Designing a minibinder for a NUDIX hydrolase

This site mixes acidic and basic side chains with aromatic and aliphatic ones, so a binder must bury nonpolar surface while accommodating nearby charges of both signs. The target is a NUDIX hydrolase from Eubacteriales, possibly a single domain of it. None of these binders has been made or assayed; all structures and binding effects are computed.

Target sequence: MYLAKNKWGYILLDFIKITETEMLENKLYKPITGALILVECNSKYLIGFNRWRNQWEMPAGGIEYGETPRECVERELFEETNQKVANIEFKGIFKIYDENKNIIKYQAMYYACTDELKEFAKNDKIYKIMLWDLQSPIKEFDEVDRKMIKLCLK

Starting binder, 67 residues: MRRFRSFLRRLLDFFEREMERAAAEGSPAVERFLDAFERFVERLRGSPYYRELRDSYRRLRKAWDRY

Structure prediction before any mutation:
């Protein structure tokens, strides 16, 4: 059974509610390859439009050598959206099956709330950002990210 | 210097356009393009273009990879 899948060959298998310390110390849920963040601002949620996949997604990226997942998500949020936020909360880890590579990998999930956003600057990955109310239909939204957001907010 | 930088910019723009075409076709086409781009960059190791092309490849690969 799976929770969601998208058209890029990624299948969301599970959302594992553990502490950040447990994630960092565990030997079971590996590899942790990336991190995502759901940023709330004025009761709406920050998403970005990926120019290469032509779709809306959460800010996210791959963990670089020597980086913790928390450091990764702070860096990726800034790189992709020009945002820095305080009080980032760890929410758990997502188990992903990557059909393209036939591997299991895990993503660290984070959440933050902010009062305002800085001006966006277009970059190599993200053409535009918006605040989404979870209700307005969005045609091109990654179906795995959509499910991750719903699970994160429960 | 101006001529070198102008040519390099046009070359980098070309690879970005090729990635856009591959993305419109789907994931397998993008993976083939990125693999070919990486091989092209590595054959130019030692040239004055290498660093900028390698950085471009890395940015495109990073921007494409998800999870």
């Amino acid at each position: 059974m799976y929770l969601a899948k998208n058209k890029w060959g990624y299948i969301l298998l599970d959302f594992i509610k553990i502490t950040e310390t447990e994630m960092l110390e565990n030997k079971l849920y590996k590899p942790i390859t990336g991190a995502l963040i759901l940023v709330e601002c004025n009761s709406k949620y920050l998403i970005g439009f990926n120019r290469w996949r032509n779709q809306w997604e959460m800010p996210a990226g791959g963990i670089e050598y020597g980086e913790t997942p928390r450091e990764c998500v702070e860096r990726e949020l800034f790189e992709e959206t020009n945002q820095k936020v305080a009080n980032i909360e760890f929410k758990g880890i997502f188990k992903i099956y990557d059909e393209n590579k036939n591997i299991i990998k895990y993503q660290a999930m984070y959440y933050a709330c902010t009062d305002e956003l800085k001006e966006f600057a277009k970059n190599d990955k993200i053409y535009k950002i918006m605040l989404w109310d979870l209700q307005s239909p969005i045609k091109e939204f990654d179906e795995v990210d959509r499910k991750m957001i719903k699970l994160c907010l429960k | 210097m101006r001529r070198f930088r102008s040519f390099l910019r046009r070359l980098l723009d070309f690879f970005e356009r090729e990635m856009e075409r591959a993305a419109a076709e789907g994931s397998p086409a993008v993976e083939r393009f990125l693999d070919a781009f990486e091989r092209f960059v590595e054959r130019l190791r030692g040239s004055p273009y290498y660093r900028e092309l390698r950085d471009s490849y890395r940015r495109l690969r990073k921007a494409w990879d998800r999870y």

Substitutions are always in the binder. Each design is compared with the baseline, the best design so far, which at first is the starting binder.

Q: What happens on changing Arg66 to Lys, in the binder's C-terminal loop?

A: Predicted binding is essentially unchanged, so the baseline stays. Lysine keeps arginine's salt bridges to target Glu57 and Asp145 and its packing on Tyr10, suggesting that either cation serves.

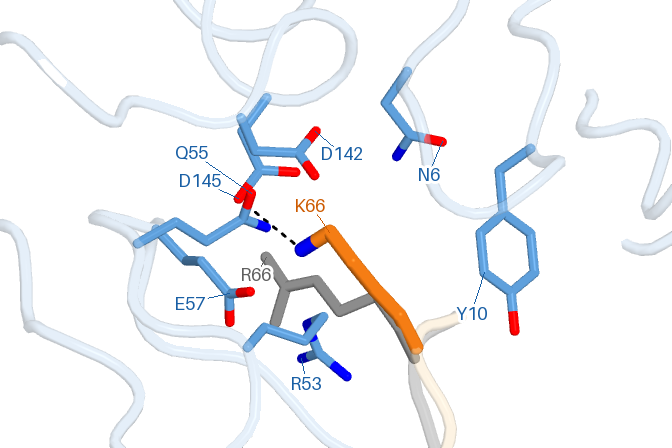
Arg66 to Lys, with the old side chain gray, the new one orange, and target residues including Tyr10, Glu57 and Asp145 blue. Here and below, any dashes link polar atoms that lie close in one sampled model; a bond that most other predictions lack is treated as absent in the text.

Q: What if Arg66 to Lys comes with Glu20 to Arg in helix 1 and Arg59 to Ser in helix 3?

A: The combination is predicted to improve binding and becomes the baseline. Position 20 trades a salt bridge with target Arg51 for a hydrogen bond to its backbone, despite their like charges. Ser59 hydrogen-bonds to target Asp124, replacing another salt bridge. Lys66 was neutral alone, so the gain probably involves the other substitutions.

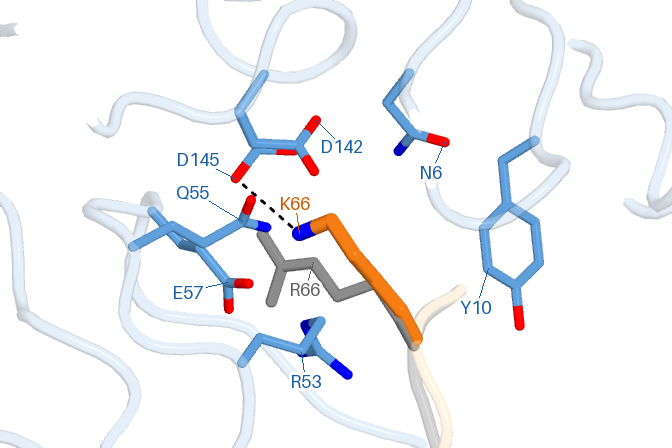
Arg66 to Lys beside target Tyr10, Glu57 and Asp145.

Q: How about Ser59 to Asn and Lys62 to Glu in helix 3, with Asp65 to Pro in the loop?

A: These are predicted to impair binding and are dropped. Asn59 loses the hydrogen bond to target Asp124, and Glu62 gives up lysine's salt bridges to target Glu64, Glu76 and Glu79. Pro65, like the aspartate, only grazes the target. The charge reversal is a plausible cause, though not isolated.

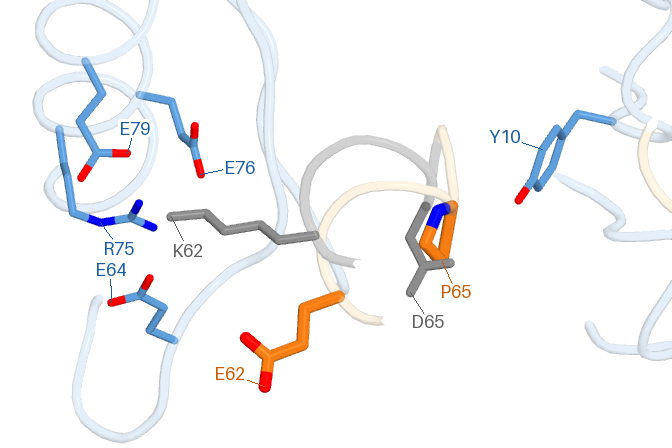
Lys62 to Glu and Asp65 to Pro, with target Tyr10, Glu64, Glu76 and Glu79.

Q: What follows from Ala63 to Val in helix 3, Lys66 to Asp, and the terminal Tyr67 to Trp?

A: The set is predicted to destabilize the complex greatly and is discarded. Val63 adds packing on target Trp52, but Asp66 abandons Glu57 and Asp145, pairing with Lys125 close to other target acids. Trp67 loses tyrosine's nonpolar contacts with target Ile96 and Met148 and its hydrogen bonds to Asp142 and Asp145.

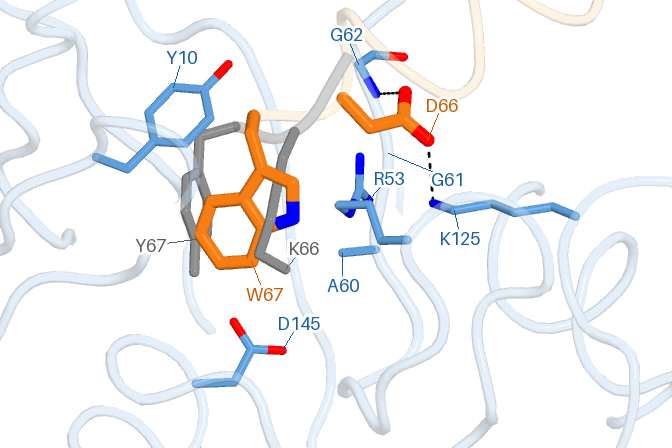
Tyr67 to Trp and Lys66 to Asp near target Tyr10, Lys125 and Asp145.

Q: And Glu16 to Gln in helix 1, Ser59 to Asp and Tyr67 to Pro?

A: They are predicted to impair binding severely, with no reliable bound arrangement, and the baseline stands. Proline cannot reproduce the tyrosine ring's packing, and Asp59 would put an acid beside target Asp124. Both explanations are inferences from the old contacts.

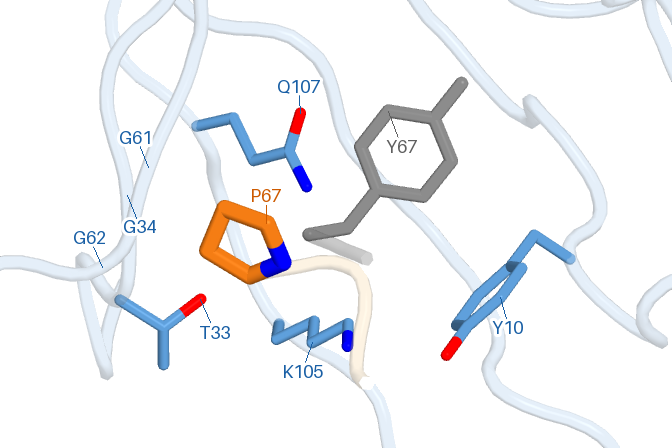
Tyr67 to Pro with target Tyr10, Thr33, Lys105 and Gln107.

Q: What do Glu16 to Leu, Lys62 to Pro and Ala63 to Glu do?

A: This design is predicted to destabilize the complex sharply and is set aside. Its placement is too uncertain to read contacts. Proline removes the charge that paired with the target's glutamates and may also distort helix 3.

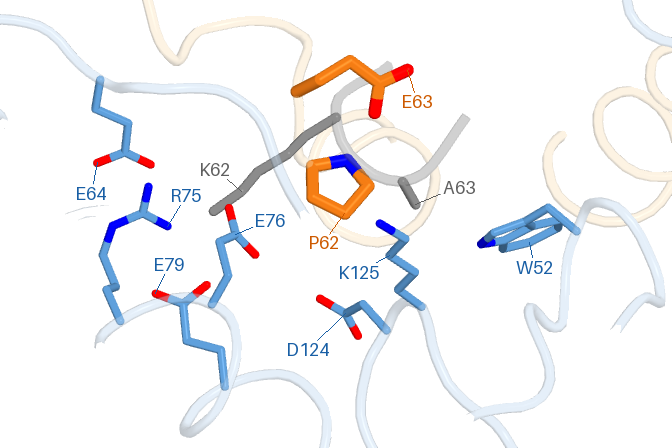
Lys62 to Pro and Ala63 to Glu, overlaid on the baseline's pose, with target Glu64, Glu76, Glu79 and Lys125.

Q: How does the binder fare with Glu16 to Val, Lys62 to Arg and Ala63 to Val?

A: The trio is predicted to impair binding and is not kept. Both valines pack on target Trp52. Arg62, although positive, loses lysine's salt bridges while remaining near target Arg75, so charge alone may not suffice here.

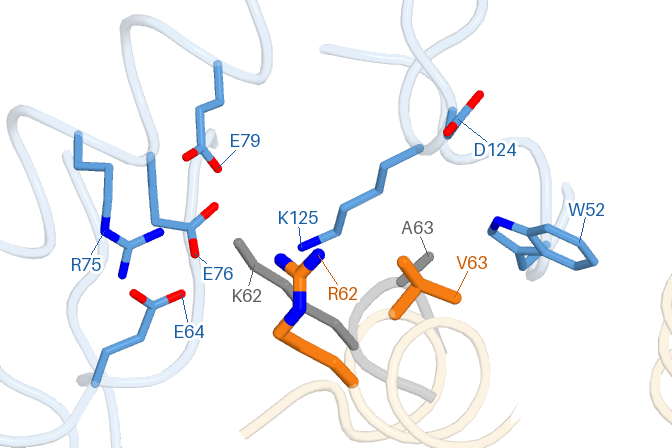
Lys62 to Arg and Ala63 to Val near target Trp52, Glu64, Arg75 and Glu79.

Q: What does Lys62 to Leu do alone?

A: It is predicted to destabilize the complex, so lysine stays. Leucine makes no lasting contact where lysine bridged target Glu64, Glu76 and Glu79. This single substitution supports the inference that those ion pairs matter.

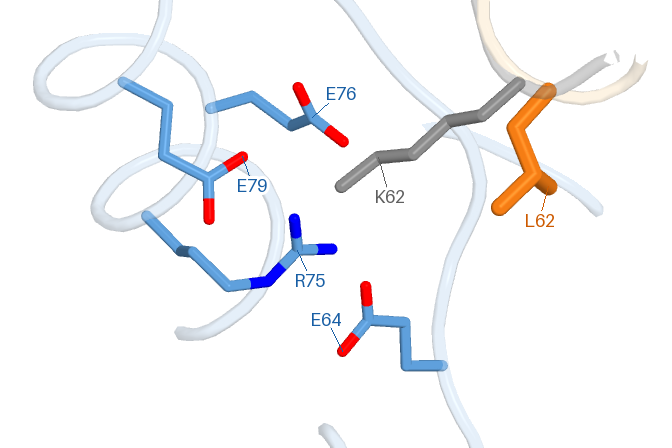
Lys62 to Leu facing target Glu64, Arg75, Glu76 and Glu79.

Q: What about Arg20 to Tyr?

A: Predicted binding hardly moves, and the baseline retains arginine. Tyrosine still packs on target Trp52 but loses the hydrogen bond to Arg51's backbone. Relief of the repulsion with Arg51 may offset that loss.

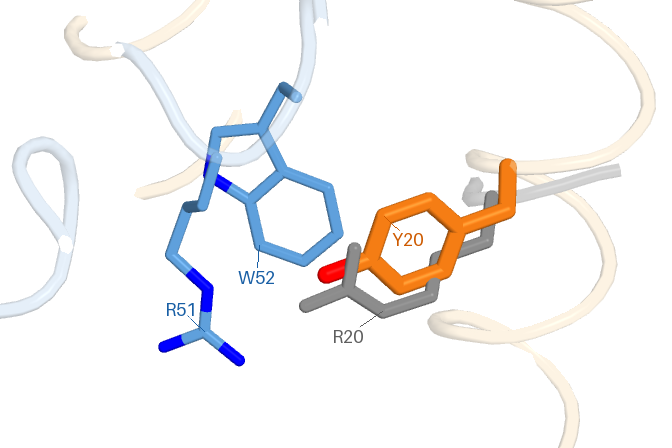
Arg20 to Tyr beside target Arg51 and Trp52.

Q: What is the effect of Asp65 to Arg?

A: This substitution is predicted to stabilize the complex and joins the baseline. Aspartate merely brushed target Arg53, whereas arginine hydrogen-bonds to the backbone of Thr33 and packs on Gly62. Its reach and hydrogen-bond donors probably outweigh the loss of a backbone hydrogen bond between binder Tyr67 and target Lys105.

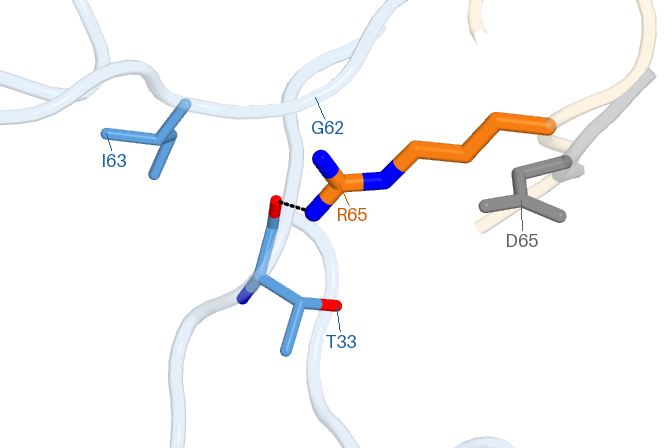
Asp65 to Arg with target Thr33, Gly62 and Ile63.

Q: What comes of Glu16 to Pro, Lys62 to Glu and Tyr67 to Trp?

A: Together they are predicted to impair binding, leaving the baseline in place. Pro16 nearly loses touch with target Trp52, and Glu62 faces the like charges of Glu64 and Glu76. This time Trp67 keeps the nonpolar packing and reaches target Leu36, but it lacks tyrosine's hydrogen bonds to Asp142 and Asp145.

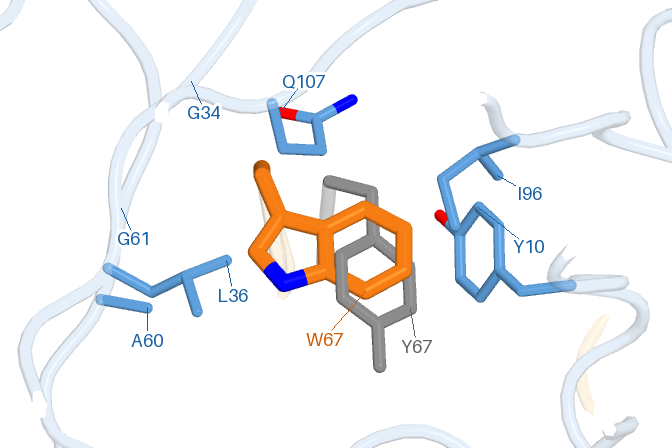
Tyr67 to Trp among target Tyr10, Leu36, Ile96 and Gln107.

Q: What happens with Leu60 to Asp, in helix 3?

A: This one substitution is predicted to destabilize the complex drastically and is rejected; no dependable binding mode emerges. Leucine packed against target Trp52, and a short carboxylate is probably costly to bury against that indole ring.

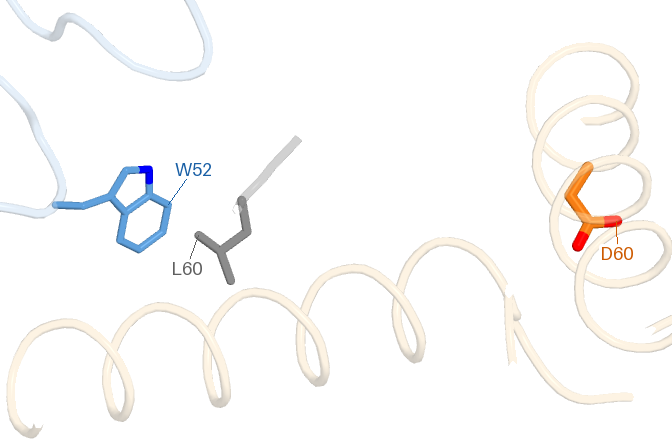
Leu60 to Asp, overlaid on the baseline's pose, beside target Trp52.

Q: How about Met19 to Leu in helix 1, Arg65 to Lys and Lys66 to Val?

A: The design is predicted to impair binding greatly and goes no further. Leu19 preserves packing on target Trp52, but Lys65 loses arginine's hydrogen bond to Thr33. Val66 still touches target Tyr10 yet cannot pair with Glu57 or Asp145, so the loop seems the likelier source of the damage.

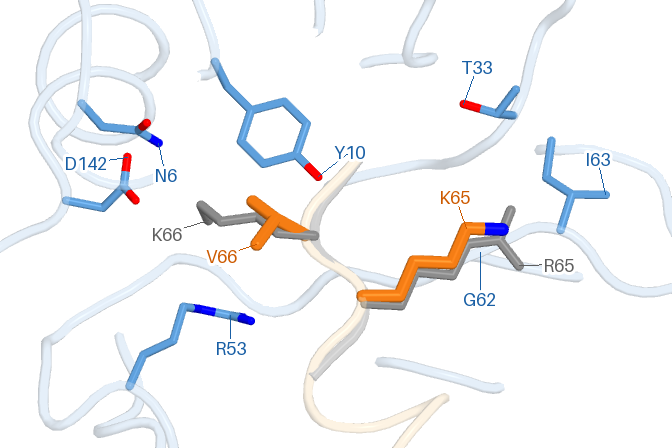
Lys66 to Val and Arg65 to Lys near target Tyr10, Thr33 and Gly62.

Q: What does Ser6 to Pro do, early in helix 1?

A: It is predicted to leave binding about the same and is not adopted. Neither residue makes sustained contact with the target.

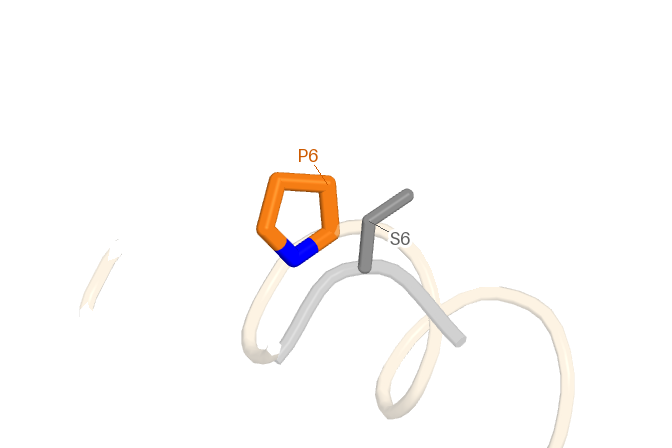
Ser6 to Pro, with no target residue near enough to draw.

Q: And Ser6 to Pro together with Glu31 to Asp in helix 2 and Ser59 to Met?

A: These are predicted to improve binding, and all enter the baseline. Asp31 forms a salt bridge with target Lys101, where glutamate had no regular partner. Met59 exchanges serine's hydrogen bond for packing on target Trp52 and Asp124. Pro6 was neutral alone, so either or both of these new interactions probably explain the gain.

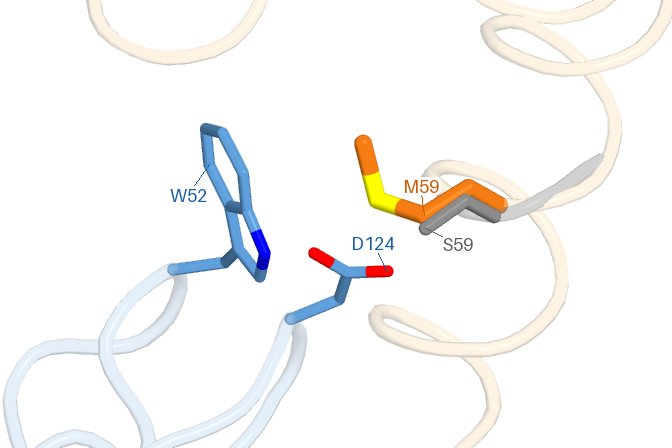
Ser59 to Met beside target Trp52 and Asp124.

Q: What follows from Pro28 to Leu in helix 2, Leu60 to Arg and Ala63 to Lys?

A: They are predicted to destabilize the complex markedly and are discarded. The binder shifts, and Leu28 loses proline's contact with target Asn100. Lys63 reaches target Trp52, but binder Glu16, Met19 and Arg60 no longer pack on it. Charge at position 60 again looks unsuitable, though the causes are entangled.

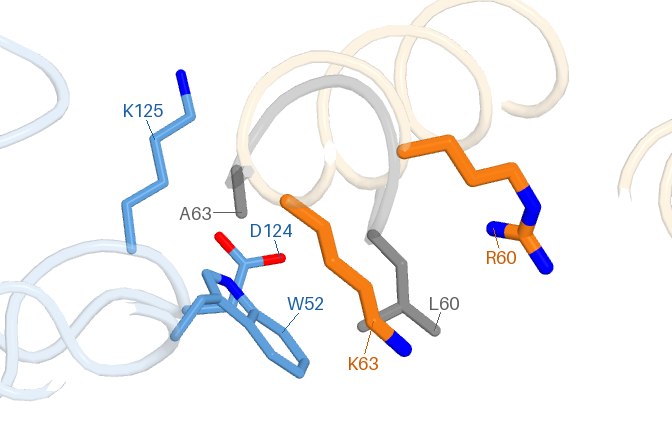
Ala63 to Lys and Leu60 to Arg near target Trp52, Asp124 and Lys125.

Q: What about Ala63 to Glu, Arg65 to Asn and Lys66 to Ser?

A: This set is predicted to impair binding heavily, so the baseline holds. Glu63 sits near the like charge of target Glu80, and the shorter Asn65 no longer reaches Thr33. Ser66 hydrogen-bonds to target Arg53, apparently a poor exchange for salt bridges to Glu57, Asp142 and Asp145.

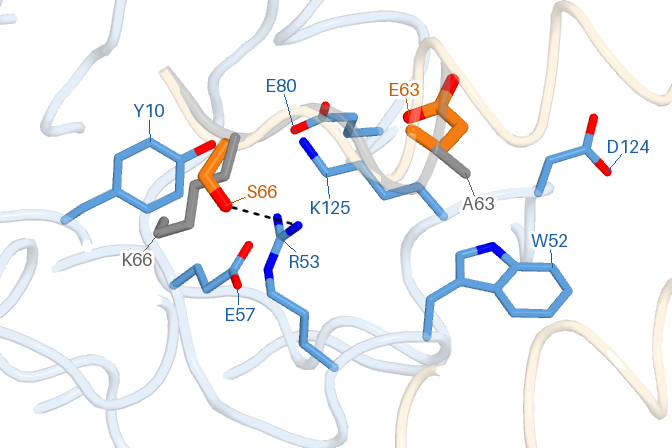
Lys66 to Ser and Ala63 to Glu with target Tyr10, Arg53, Glu57 and Glu80.

Q: What do Glu16 to Lys, Trp64 to Tyr in helix 3, and Tyr67 to Phe do?

A: They are predicted to destabilize the complex substantially and are dropped. Lys16 still packs on target Trp52, but the smaller ring at position 64 loses that contact while keeping Trp8 and Arg53. Phe67 packs much as tyrosine did, without the hydroxyl to bond to target Asp145. Binder Asp31 and Arg65 also lose their partners, so no single loss can be blamed.

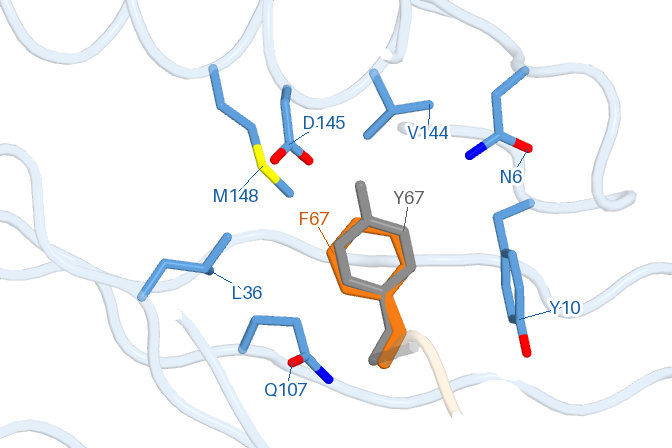
Tyr67 to Phe among target Tyr10, Val144, Asp145 and Met148.

Q: How does the binder fare with Met59 to Phe, Leu60 to Thr and Lys66 to Glu?

A: The combination is predicted to impair binding severely and is not kept. Thr60 still touches target Trp52, but Phe59 does not. Glu66 leaves target Tyr10 and the neighboring acids to pair with Lys101, which binder Asp31 loses. The charge reversal probably contributes.

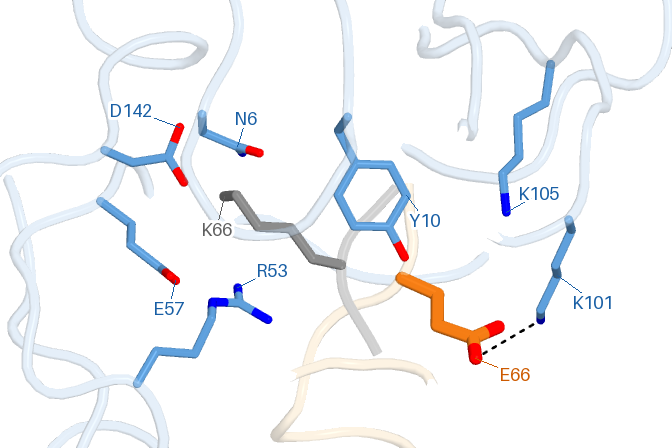
Lys66 to Glu near target Tyr10, Glu57, Lys101 and Asp142.

The best design overall carries Ser6 to Pro, Glu20 to Arg, Glu31 to Asp, Ser59 to Met, Asp65 to Arg and Arg66 to Lys. It is predicted to improve binding greatly over the start, with a confidently modelled interface.

Final binder: MRRFRPFLRRLLDFFEREMRRAAAEGSPAVDRFLDAFERFVERLRGSPYYRELRDSYRMLRKAWRKY

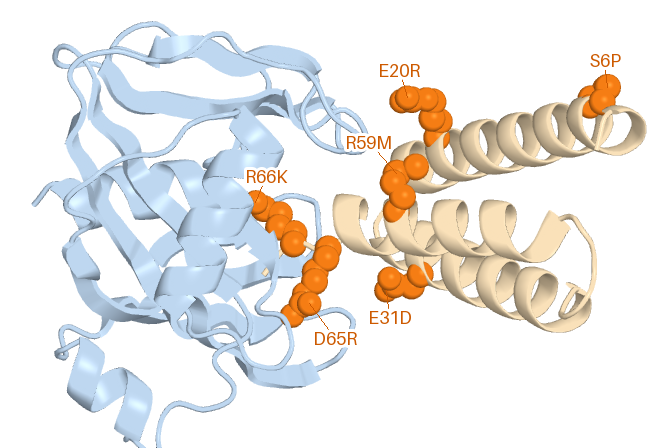
The final complex, with the target pale blue, the binder pale orange, and side chains that differ from the start as orange spheres.

The predictions favor a largely nonpolar cradle for target Trp52, built from binder Met19, Met59, Leu60 and Trp64. They favor lysine at 62 for the target's glutamate cluster, arginine at 65 to reach the Thr33 backbone, and lysine or arginine at 66 for Glu57 and Asp145. Tyrosine at 67 combines packing on target Tyr10, Ile96, Val144 and Met148 with a hydrogen bond to Asp145. Aspartate at 31 may help through target Lys101, while positions 6 and 20 tolerate some change.

The predictions argue against charge at 60 and against replacing Lys62. Designs that removed the cation at 66 or replaced Ala63, Trp64 or Tyr67 also fared worse, but always carried other substitutions, so those warnings are less certain.